Mutating an antibody Fv against the immunity factor for TNT

The target is the immunity factor for TNT from Mycolicibacterium, whose residues are written without a prefix: MNPLSPYRELMSWANRAGYSVTPTDQTNATVFWSDPGGEIRYYCRNEYGQRVSLTRVTREGPEELVLIAATNEVLQRYLIGRFGNVIRDELGLDVLRAPWTVDQVAEGYAVTDMGDDGCRALLRDGSVVAKAPEATLSLLTLVPLSHYMRLSIADLMDSFLDPHGAPLLENGHYA

The starting antibody Fv, with heavy (H:) and light (L:) chains each numbered sequentially, is: VH: EVQLVESGGGLVQPGGSLRLSCAASGFAFSSSAMSWVRQAPGKGPEWVANISPLGLSTHYVDSVKGRFTISRDNAKNSLYLQMNSLRAEDTAVYYCARTDVDLGYMDYWGQGTLVTVSS VL: DIQMTQSPSSLSASVGDRVTVTCRASEFIDKYLNWYQQKPGKAPKVLIYATYVLQSGVPSRFSGSGSGTDFTLTISSLQPEDFATYYCQQSFKKPFTFGQGTKLEIK

In silico complex, binder last:
Amino acid sequence: MNPLSPYRELMSWANRAGYSVTPTDQTNATVFWSDPGGEIRYYCRNEYGQRVSLTRVTREGPEELVLIAATNEVLQRYLIGRFGNVIRDELGLDVLRAPWTVDQVAEGYAVTDMGDDGCRALLRDGSVVAKAPEATLSLLTLVPLSHYMRLSIADLMDSFLDPHGAPLLENGHYA
Amino acid sequence: EVQLVESGGGLVQPGGSLRLSCAASGFAFSSSAMSWVRQAPGKGPEWVANISPLGLSTHYVDSVKGRFTISRDNAKNSLYLQMNSLRAEDTAVYYCARTDVDLGYMDYWGQGTLVTVSS
Amino acid sequence: DIQMTQSPSSLSASVGDRVTVTCRASEFIDKYLNWYQQKPGKAPKVLIYATYVLQSGVPSRFSGSGSGTDFTLTISSLQPEDFATYYCQQSFKKPFTFGQGTKLEIK
């Protein structure tokens, strides 16, 4: 089974951001890809257990890790945010505020220091929710994700379509 | 390697028109927002216009609204600025710049093309 | 439109000095503040985005801080290649706006 089946809503969301979806490629990955001439490709793969990985290839560059998610639902929230920002820009909406510092991580979550594997981890109650590489860039990935975890997928999508980002934001602030 | 090459600048009289082009290579052009930024001699940069990755949304600084049109052709990896009703205060070097969709910083800039509006 | 005011407008310093440039926004911009370096005859080059994130390839002697309306670029130990003009830019709300610049000159 592909790692994101059967999420019709995510496929439609990706299409709004200008990405096409191949549900299962030759490597058994779900692939999100831009137009043929300038290719960004995101590969989603099942790992052992419920874990899923997301990697990115830009044109002729190497395949690079973006995120390791504890579950498919965690990865979907990341992708909703990634594509959601593109959708907002296409709609002419203002930049949706994003928390990016360790002190802004959502209540009930923590972000670790860099580990020996070159990743930070997002934790909930001591359990790993996701990992992302790079000392500074991992914060830009994991801190917003901690807030996305508070919402249903539908409410998260609605937040990216709302001019003020509700319900993700309330009066311009993360809850 | 990311490259952005502007062309189409030159000397033009007030009230005239120019069309600037920006040829992009080495990155996913259709997945990037793009901006035109100008810099008058001895002044800081001024953001002029922006276009979303698919081209569905555009924004302009007030001083150029109704006179300038930003556009893109993703099949040709090209960005354009049509400049009409040019004024002396439009004299500047014009840069195209790749713009981050989320954070709005401009991480690659071309070398610029000079536009001079003078009688 | 959000006005960006830089201070000082120019600064003389010696190699090895610690240098601080400030930027103030006319209204709240959270952490959506970017810093650029420009050398004569060249396009600006981004150094720092989102207040404190170093662009790839930028030396660690550059750092950024602040939030809300008041922001600072710091060069901890000035090098000869750092003599340039520095600009802040807000990306919170379109139209994006730049400060007037701070020219850093050799003493």

All structures and effects on binding described here are computational predictions, and none has been measured.

Taken together, H:N50S and L:Y49D may well make the antibody bind far less tightly than the parent sequence, the best design so far, is predicted to bind. H:N50, in CDR-H2, has no consistent contact with the target, and the framework residue L:Y49 only grazes L137 and L140. The mutant cannot be placed reliably on the target, so its contacts are unknown. A charged aspartate could be costly beside two leucines, but the effects of the two mutations cannot be separated. Neither is kept.

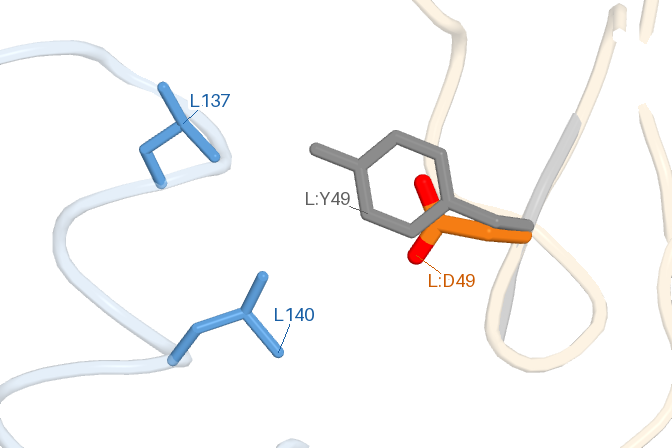
L:Y49D near L137 and L140, with the mutant laid onto the parent's pose, the old side chain in gray, the new one in orange and target residues in blue. Dashes in these pictures mark polar contacts in a single prediction; the text counts only contacts that most of the models share.

For H:A28I, predicted binding to the target is much lower. The CDR-H1 alanine rests against G38, E39 and I40, whereas the isoleucine mutant finds no convincing binding position. One reading is that this spot has too little room for a bulky side chain that branches close to the backbone. The parent sequence stays as it is.

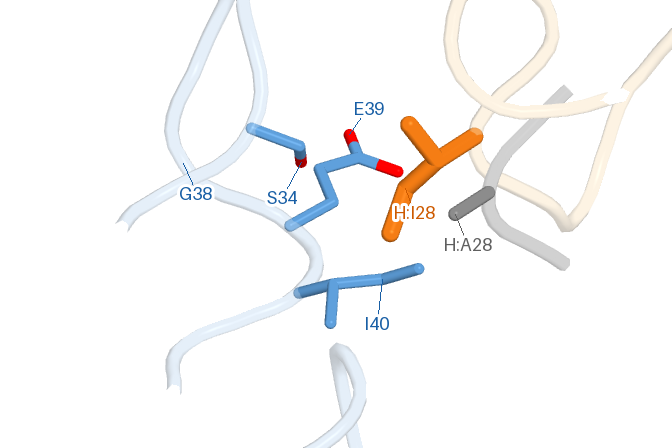
H:A28I with target residues S34, G38, E39 and I40.

L:D30L is expected to be highly detrimental to binding, relative to the parent sequence. The aspartate, in CDR-L1, forms a salt bridge with R97, and with leucine in its place the arrangement of the whole complex becomes uncertain. Leucine is roughly similar in shape but has no charge to offer the arginine, which suggests that the charge pairing matters. The mutation is dropped.

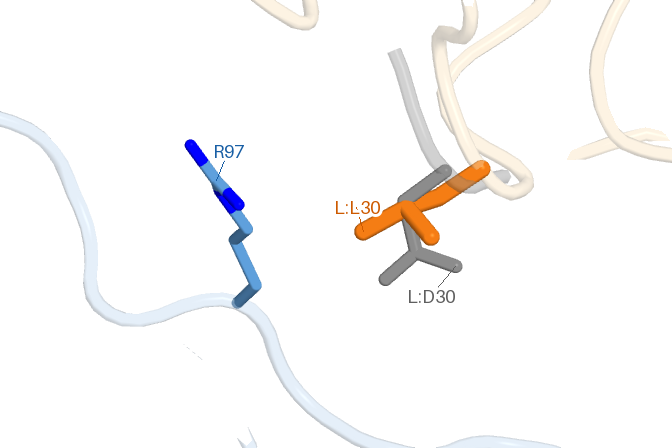
L:D30L with target residue R97.

When H:P53A is introduced into the parent sequence, modelled binding is improved. The CDR-H2 proline only brushes V86, D89 and E90, while the alanine makes a hydrogen bond from its backbone to E90. Proline has no backbone amide hydrogen, so replacing it probably supplies a donor that the glutamate can use. In the neighbouring loop, H:S31 also gains a hydrogen bond to S34. H:P53A is carried forward.

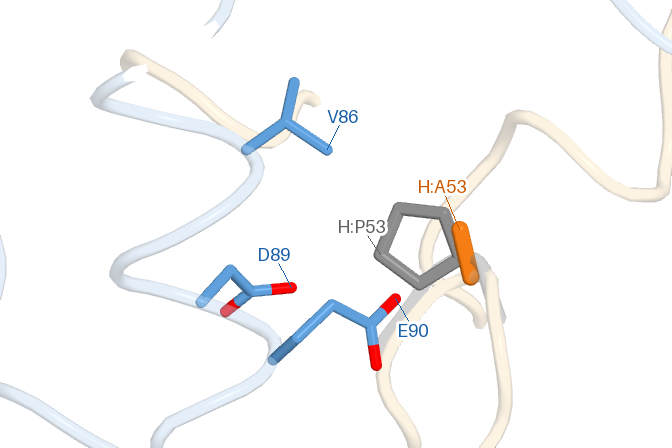
H:P53A with target residues V86, D89 and E90.

Due to H:L103F, the predicted interaction is reinforced. This CDR-H3 leucine hardly reaches L140, but the phenylalanine sits against it. The larger aromatic ring plausibly fills a gap and buries more nonpolar surface, enough to outweigh the loss of the contact between H:V101 and V86. H:L103F joins H:P53A in the parent sequence.

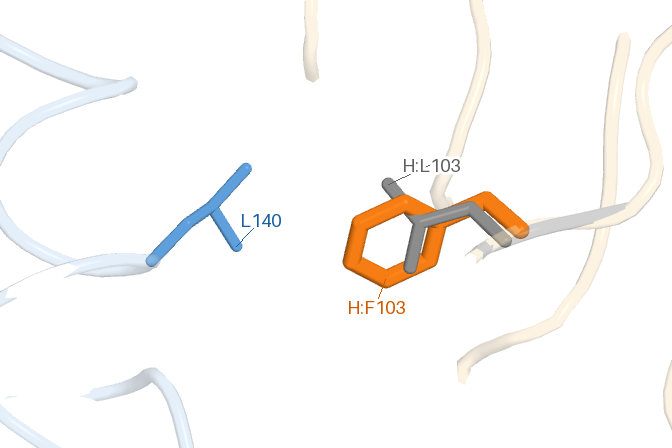
H:L103F with target residue L140.

The mutant bearing H:L54K is predicted to engage the target about as tightly as the parent sequence does. In CDR-H2, the leucine lies against G18 and E90 and hydrogen-bonds to E90 through its backbone. Lysine keeps both interactions with E90 but gives up G18, and L:V53 loses touch with T136. The backbone bond, which does not require a leucine, may be the main contribution of this position. The mutation is not adopted.

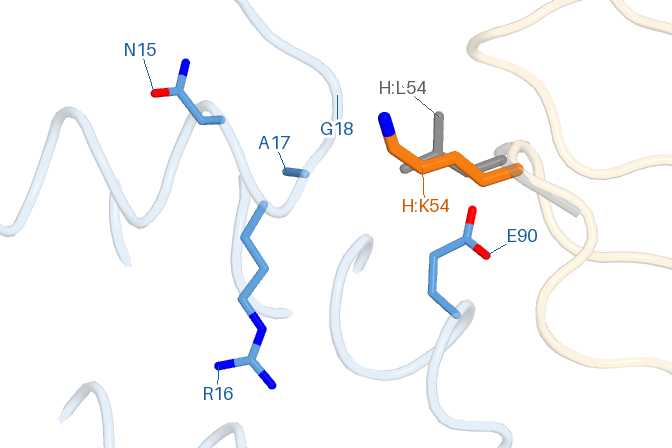
H:L54K with target residues N15, R16, A17, G18 and E90.

Taken alone, the L:Y52F mutant is expected to bind about as tightly as the parent sequence. The CDR-L2 tyrosine leans on W100, and phenylalanine does the same while also meeting T136. Elsewhere, H:A28 gains a backbone hydrogen bond to E39. The ring is preserved and the hydroxyl appears dispensable in this setting, but the added contacts bring no clear advantage, so tyrosine stays.

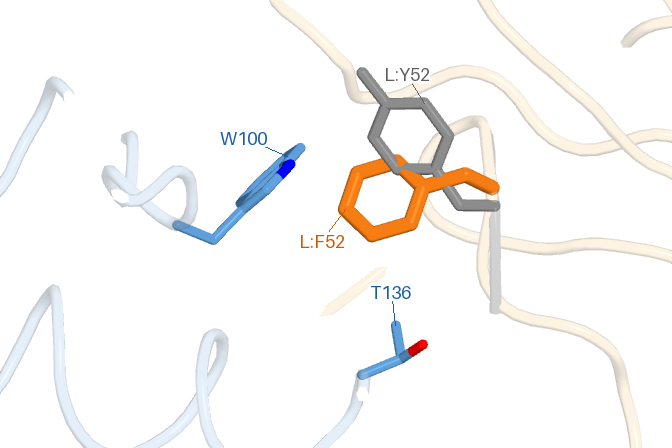
L:Y52F with target residues W100 and T136.

For H:S57T, computed binding to the target is lower. The CDR-H2 serine hydrogen-bonds to the backbone of D89. Threonine bonds instead to the backbones of E90 and G92 and presses against G92, while H:H59 loses its own contact with that glycine. The extra methyl group may crowd this stretch of target backbone, making new contacts at a neighbour's expense. The mutation is discarded.

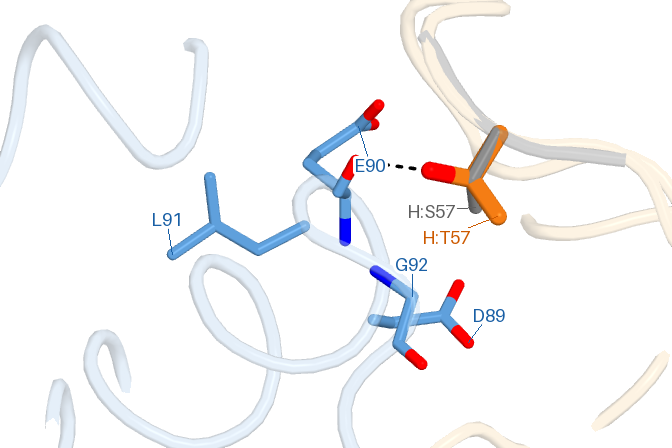
H:S57T with target residues D89, E90, L91 and G92.

The combination of H:S31A and H:F103Y is predicted to be roughly neutral for binding, relative to the parent sequence. In CDR-H1, alanine gives up the serine's hydrogen bond to S34 and only skims Y19, S34 and I40. In CDR-H3, tyrosine meets L140 as phenylalanine does. Either aromatic ring may serve, and the bond to S34 may be worth little, although opposing effects could also be cancelling. Neither mutation is retained.

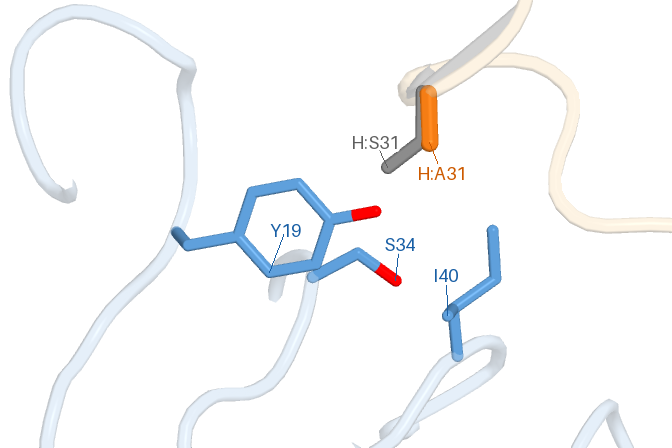
H:S31A with target residues Y19, S34 and I40.

When H:L54I and L:Y49N are introduced into the parent sequence, predicted binding is greatly weakened. Isoleucine keeps the backbone bond and packing with E90 but loses G18, and asparagine lacks even the tyrosine's light touch on L137 and L140. L:F28 also parts from R97, and L:V53 from T136. Since H:L54K gives up G18 at no evident cost, and both mutants that replace L:Y49 fare badly, suspicion falls on the loss of the tyrosine, which may support the nearby loops. No mutant tests it alone, however. The pair is rejected.

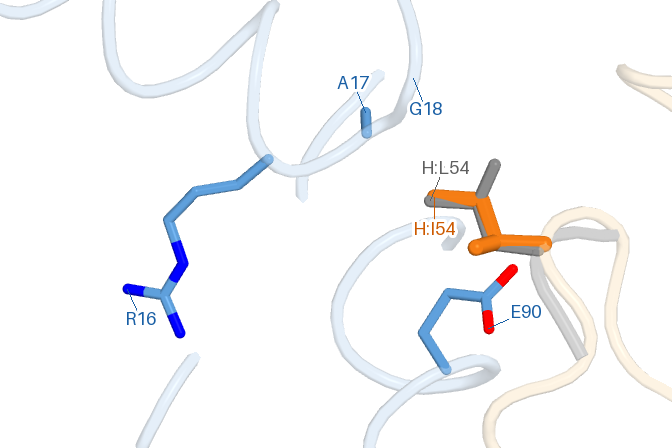
H:L54I with target residues R16, A17, G18 and E90.

Due to L:D30S, the modelled interaction is severely undermined. The salt bridge to R97 disappears, leaving the serine with only a glancing contact to W100. Other contacts go with it: L:F28 with R97, H:S31 with S34, and H:L54 with G18. Both a hydrophobic and a small polar replacement fare poorly here, so the negative charge is probably what the position needs, and it may help to hold the whole Fv in place. The aspartate stays.

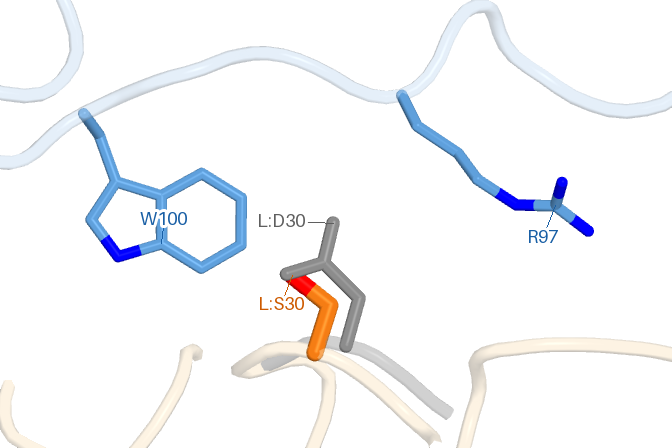
L:D30S with target residues R97 and W100.

The mutant bearing H:A28P and H:S57A is predicted to engage the target more tightly than the parent sequence does. Proline gives up a backbone hydrogen bond with G38 but keeps E39 and I40 and also reaches T58 and R59. Its compact ring may fit where isoleucine seemingly does not. H:A57 trades the serine's bond to the D89 backbone for contact with E90, consistent with a preference for something smaller than threonine. L:K94 also gains a backbone hydrogen bond to D94. Neither mutation can be credited separately, and both are carried forward.

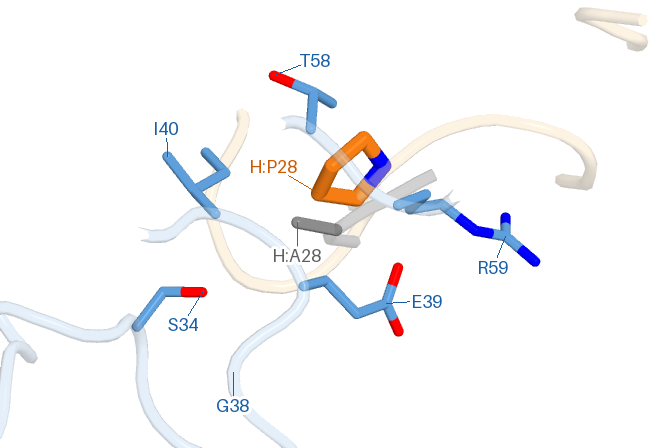
H:A28P with target residues S34, G38, E39, I40, T58 and R59.

Taken together, H:L56R and L:F92L are expected to give tighter binding than the parent sequence. In CDR-H2, arginine keeps the leucine's backbone bond and packing with E90. Its positive charge could suit this acidic patch, though no salt bridge is seen. In CDR-L3, the phenylalanine makes only marginal contact with D94 and V95, whereas leucine settles against R97, perhaps along the nonpolar part of that side chain. L:Y52 meanwhile loses contact with W100. Either mutation or both could account for the gain, and both enter the parent sequence.

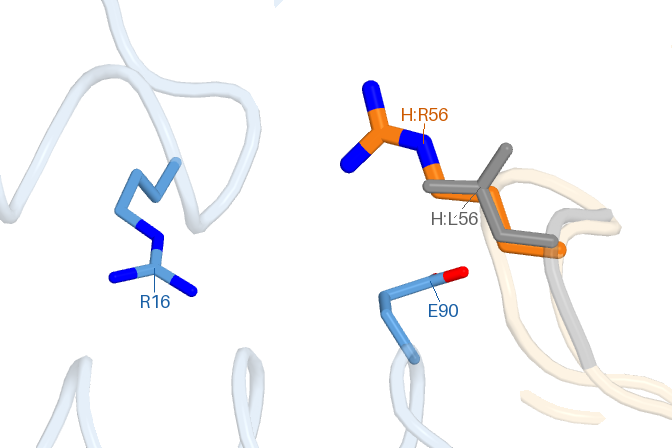
H:L56R with target residues R16 and E90.

For H:H59T with L:A50V, predicted binding is about steady. The CDR-H2 histidine touches G92 and hydrogen-bonds to its backbone, while the shorter threonine makes no lasting contact. In CDR-L2, valine rests on W100 as alanine does. H:L54 gains G18, but L:Y32 loses W100, L:Y52 loses T101 and L:V53 loses L140. The contacts do not explain why these losses cost so little. Neither mutation is taken up.

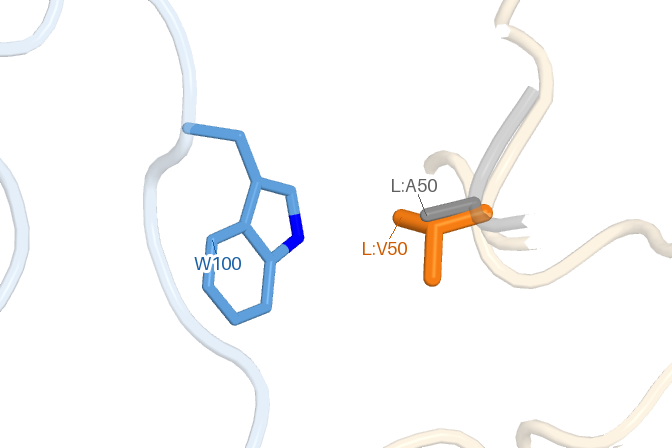
L:A50V with target residue W100.

H:G55T is expected to be neutral for binding, relative to the parent sequence. Glycine and threonine alike sit at the fringe of E90, and the adjacent H:L54 picks up contact with G18. CDR-H2 seems able to accommodate a side chain here, but that side chain finds little to interact with. Glycine is kept.

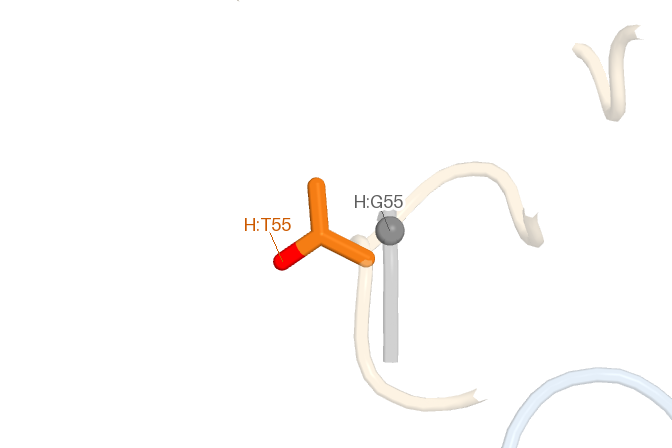
H:G55T, with no target residue close enough to be drawn.

When H:V101K is introduced into the parent sequence, computed binding is weakened. The CDR-H3 valine nestles against N85 and D89. Lysine contacts V86 and D89 without forming a salt bridge, while L:V53 loses L140 and L:K93 loses D94. A long, charged side chain may be hard to bury against this helix, even with an acidic residue close by. The valine remains.

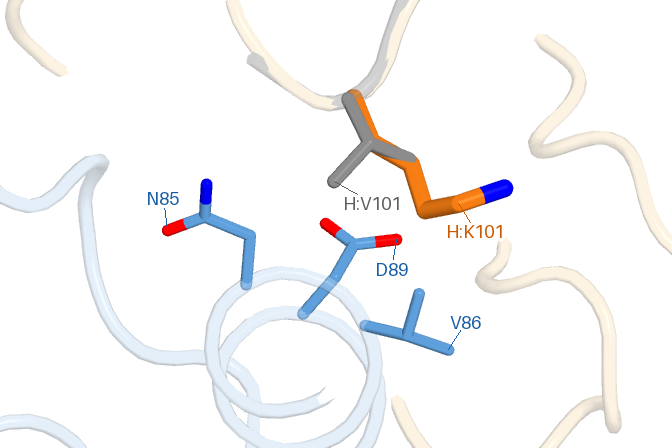
H:V101K with target residues N85, V86 and D89.

The best design overall carries H:A28P, H:P53A, H:L56R, H:S57A, H:L103F and L:F92L. Its interface is modelled with confidence, and it is predicted to bind far better than the starting antibody.

Its sequence is: VH: EVQLVESGGGLVQPGGSLRLSCAASGFPFSSSAMSWVRQAPGKGPEWVANISALGRATHYVDSVKGRFTISRDNAKNSLYLQMNSLRAEDTAVYYCARTDVDFGYMDYWGQGTLVTVSS VL: DIQMTQSPSSLSASVGDRVTVTCRASEFIDKYLNWYQQKPGKAPKVLIYATYVLQSGVPSRFSGSGSGTDFTLTISSLQPEDFATYYCQQSLKKPFTFGQGTKLEIK

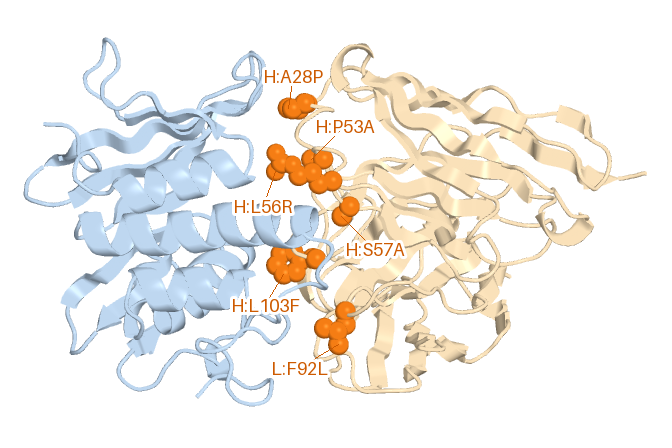
The whole final complex, with the target in pale blue, the binder in pale orange and the side chains that differ from the start as orange spheres.

Against this target, the predictions favor a binder that wraps CDR-H2 around E90, with hydrogen bonds from H:S52 and the backbones of H:A53, H:L54 and H:R56. That loop does best with a free backbone amide at H:53 and a small residue at H:57, while H:54 and H:55 tolerate some change. The predictions also favor matched charges. The clearest case is L:D30 with R97, and the modelled interface further pairs H:D102 with R82 and L:K94 with D89, though no mutant tests those.

For packing, they favor an aromatic ring at H:103 beside W100 and L140, a compact residue at H:28 against E39 and I40, and valine over lysine at H:101. L:Y32 spans V95, R97 and W100, and leucine at L:92 is favored in combination with arginine at H:56. The changes to avoid are removing the negative charge at L:30, placing isoleucine at H:28, proline at H:53, threonine at H:57 or lysine at H:101 and, less certainly, exchanging L:Y49 for a small polar or acidic residue.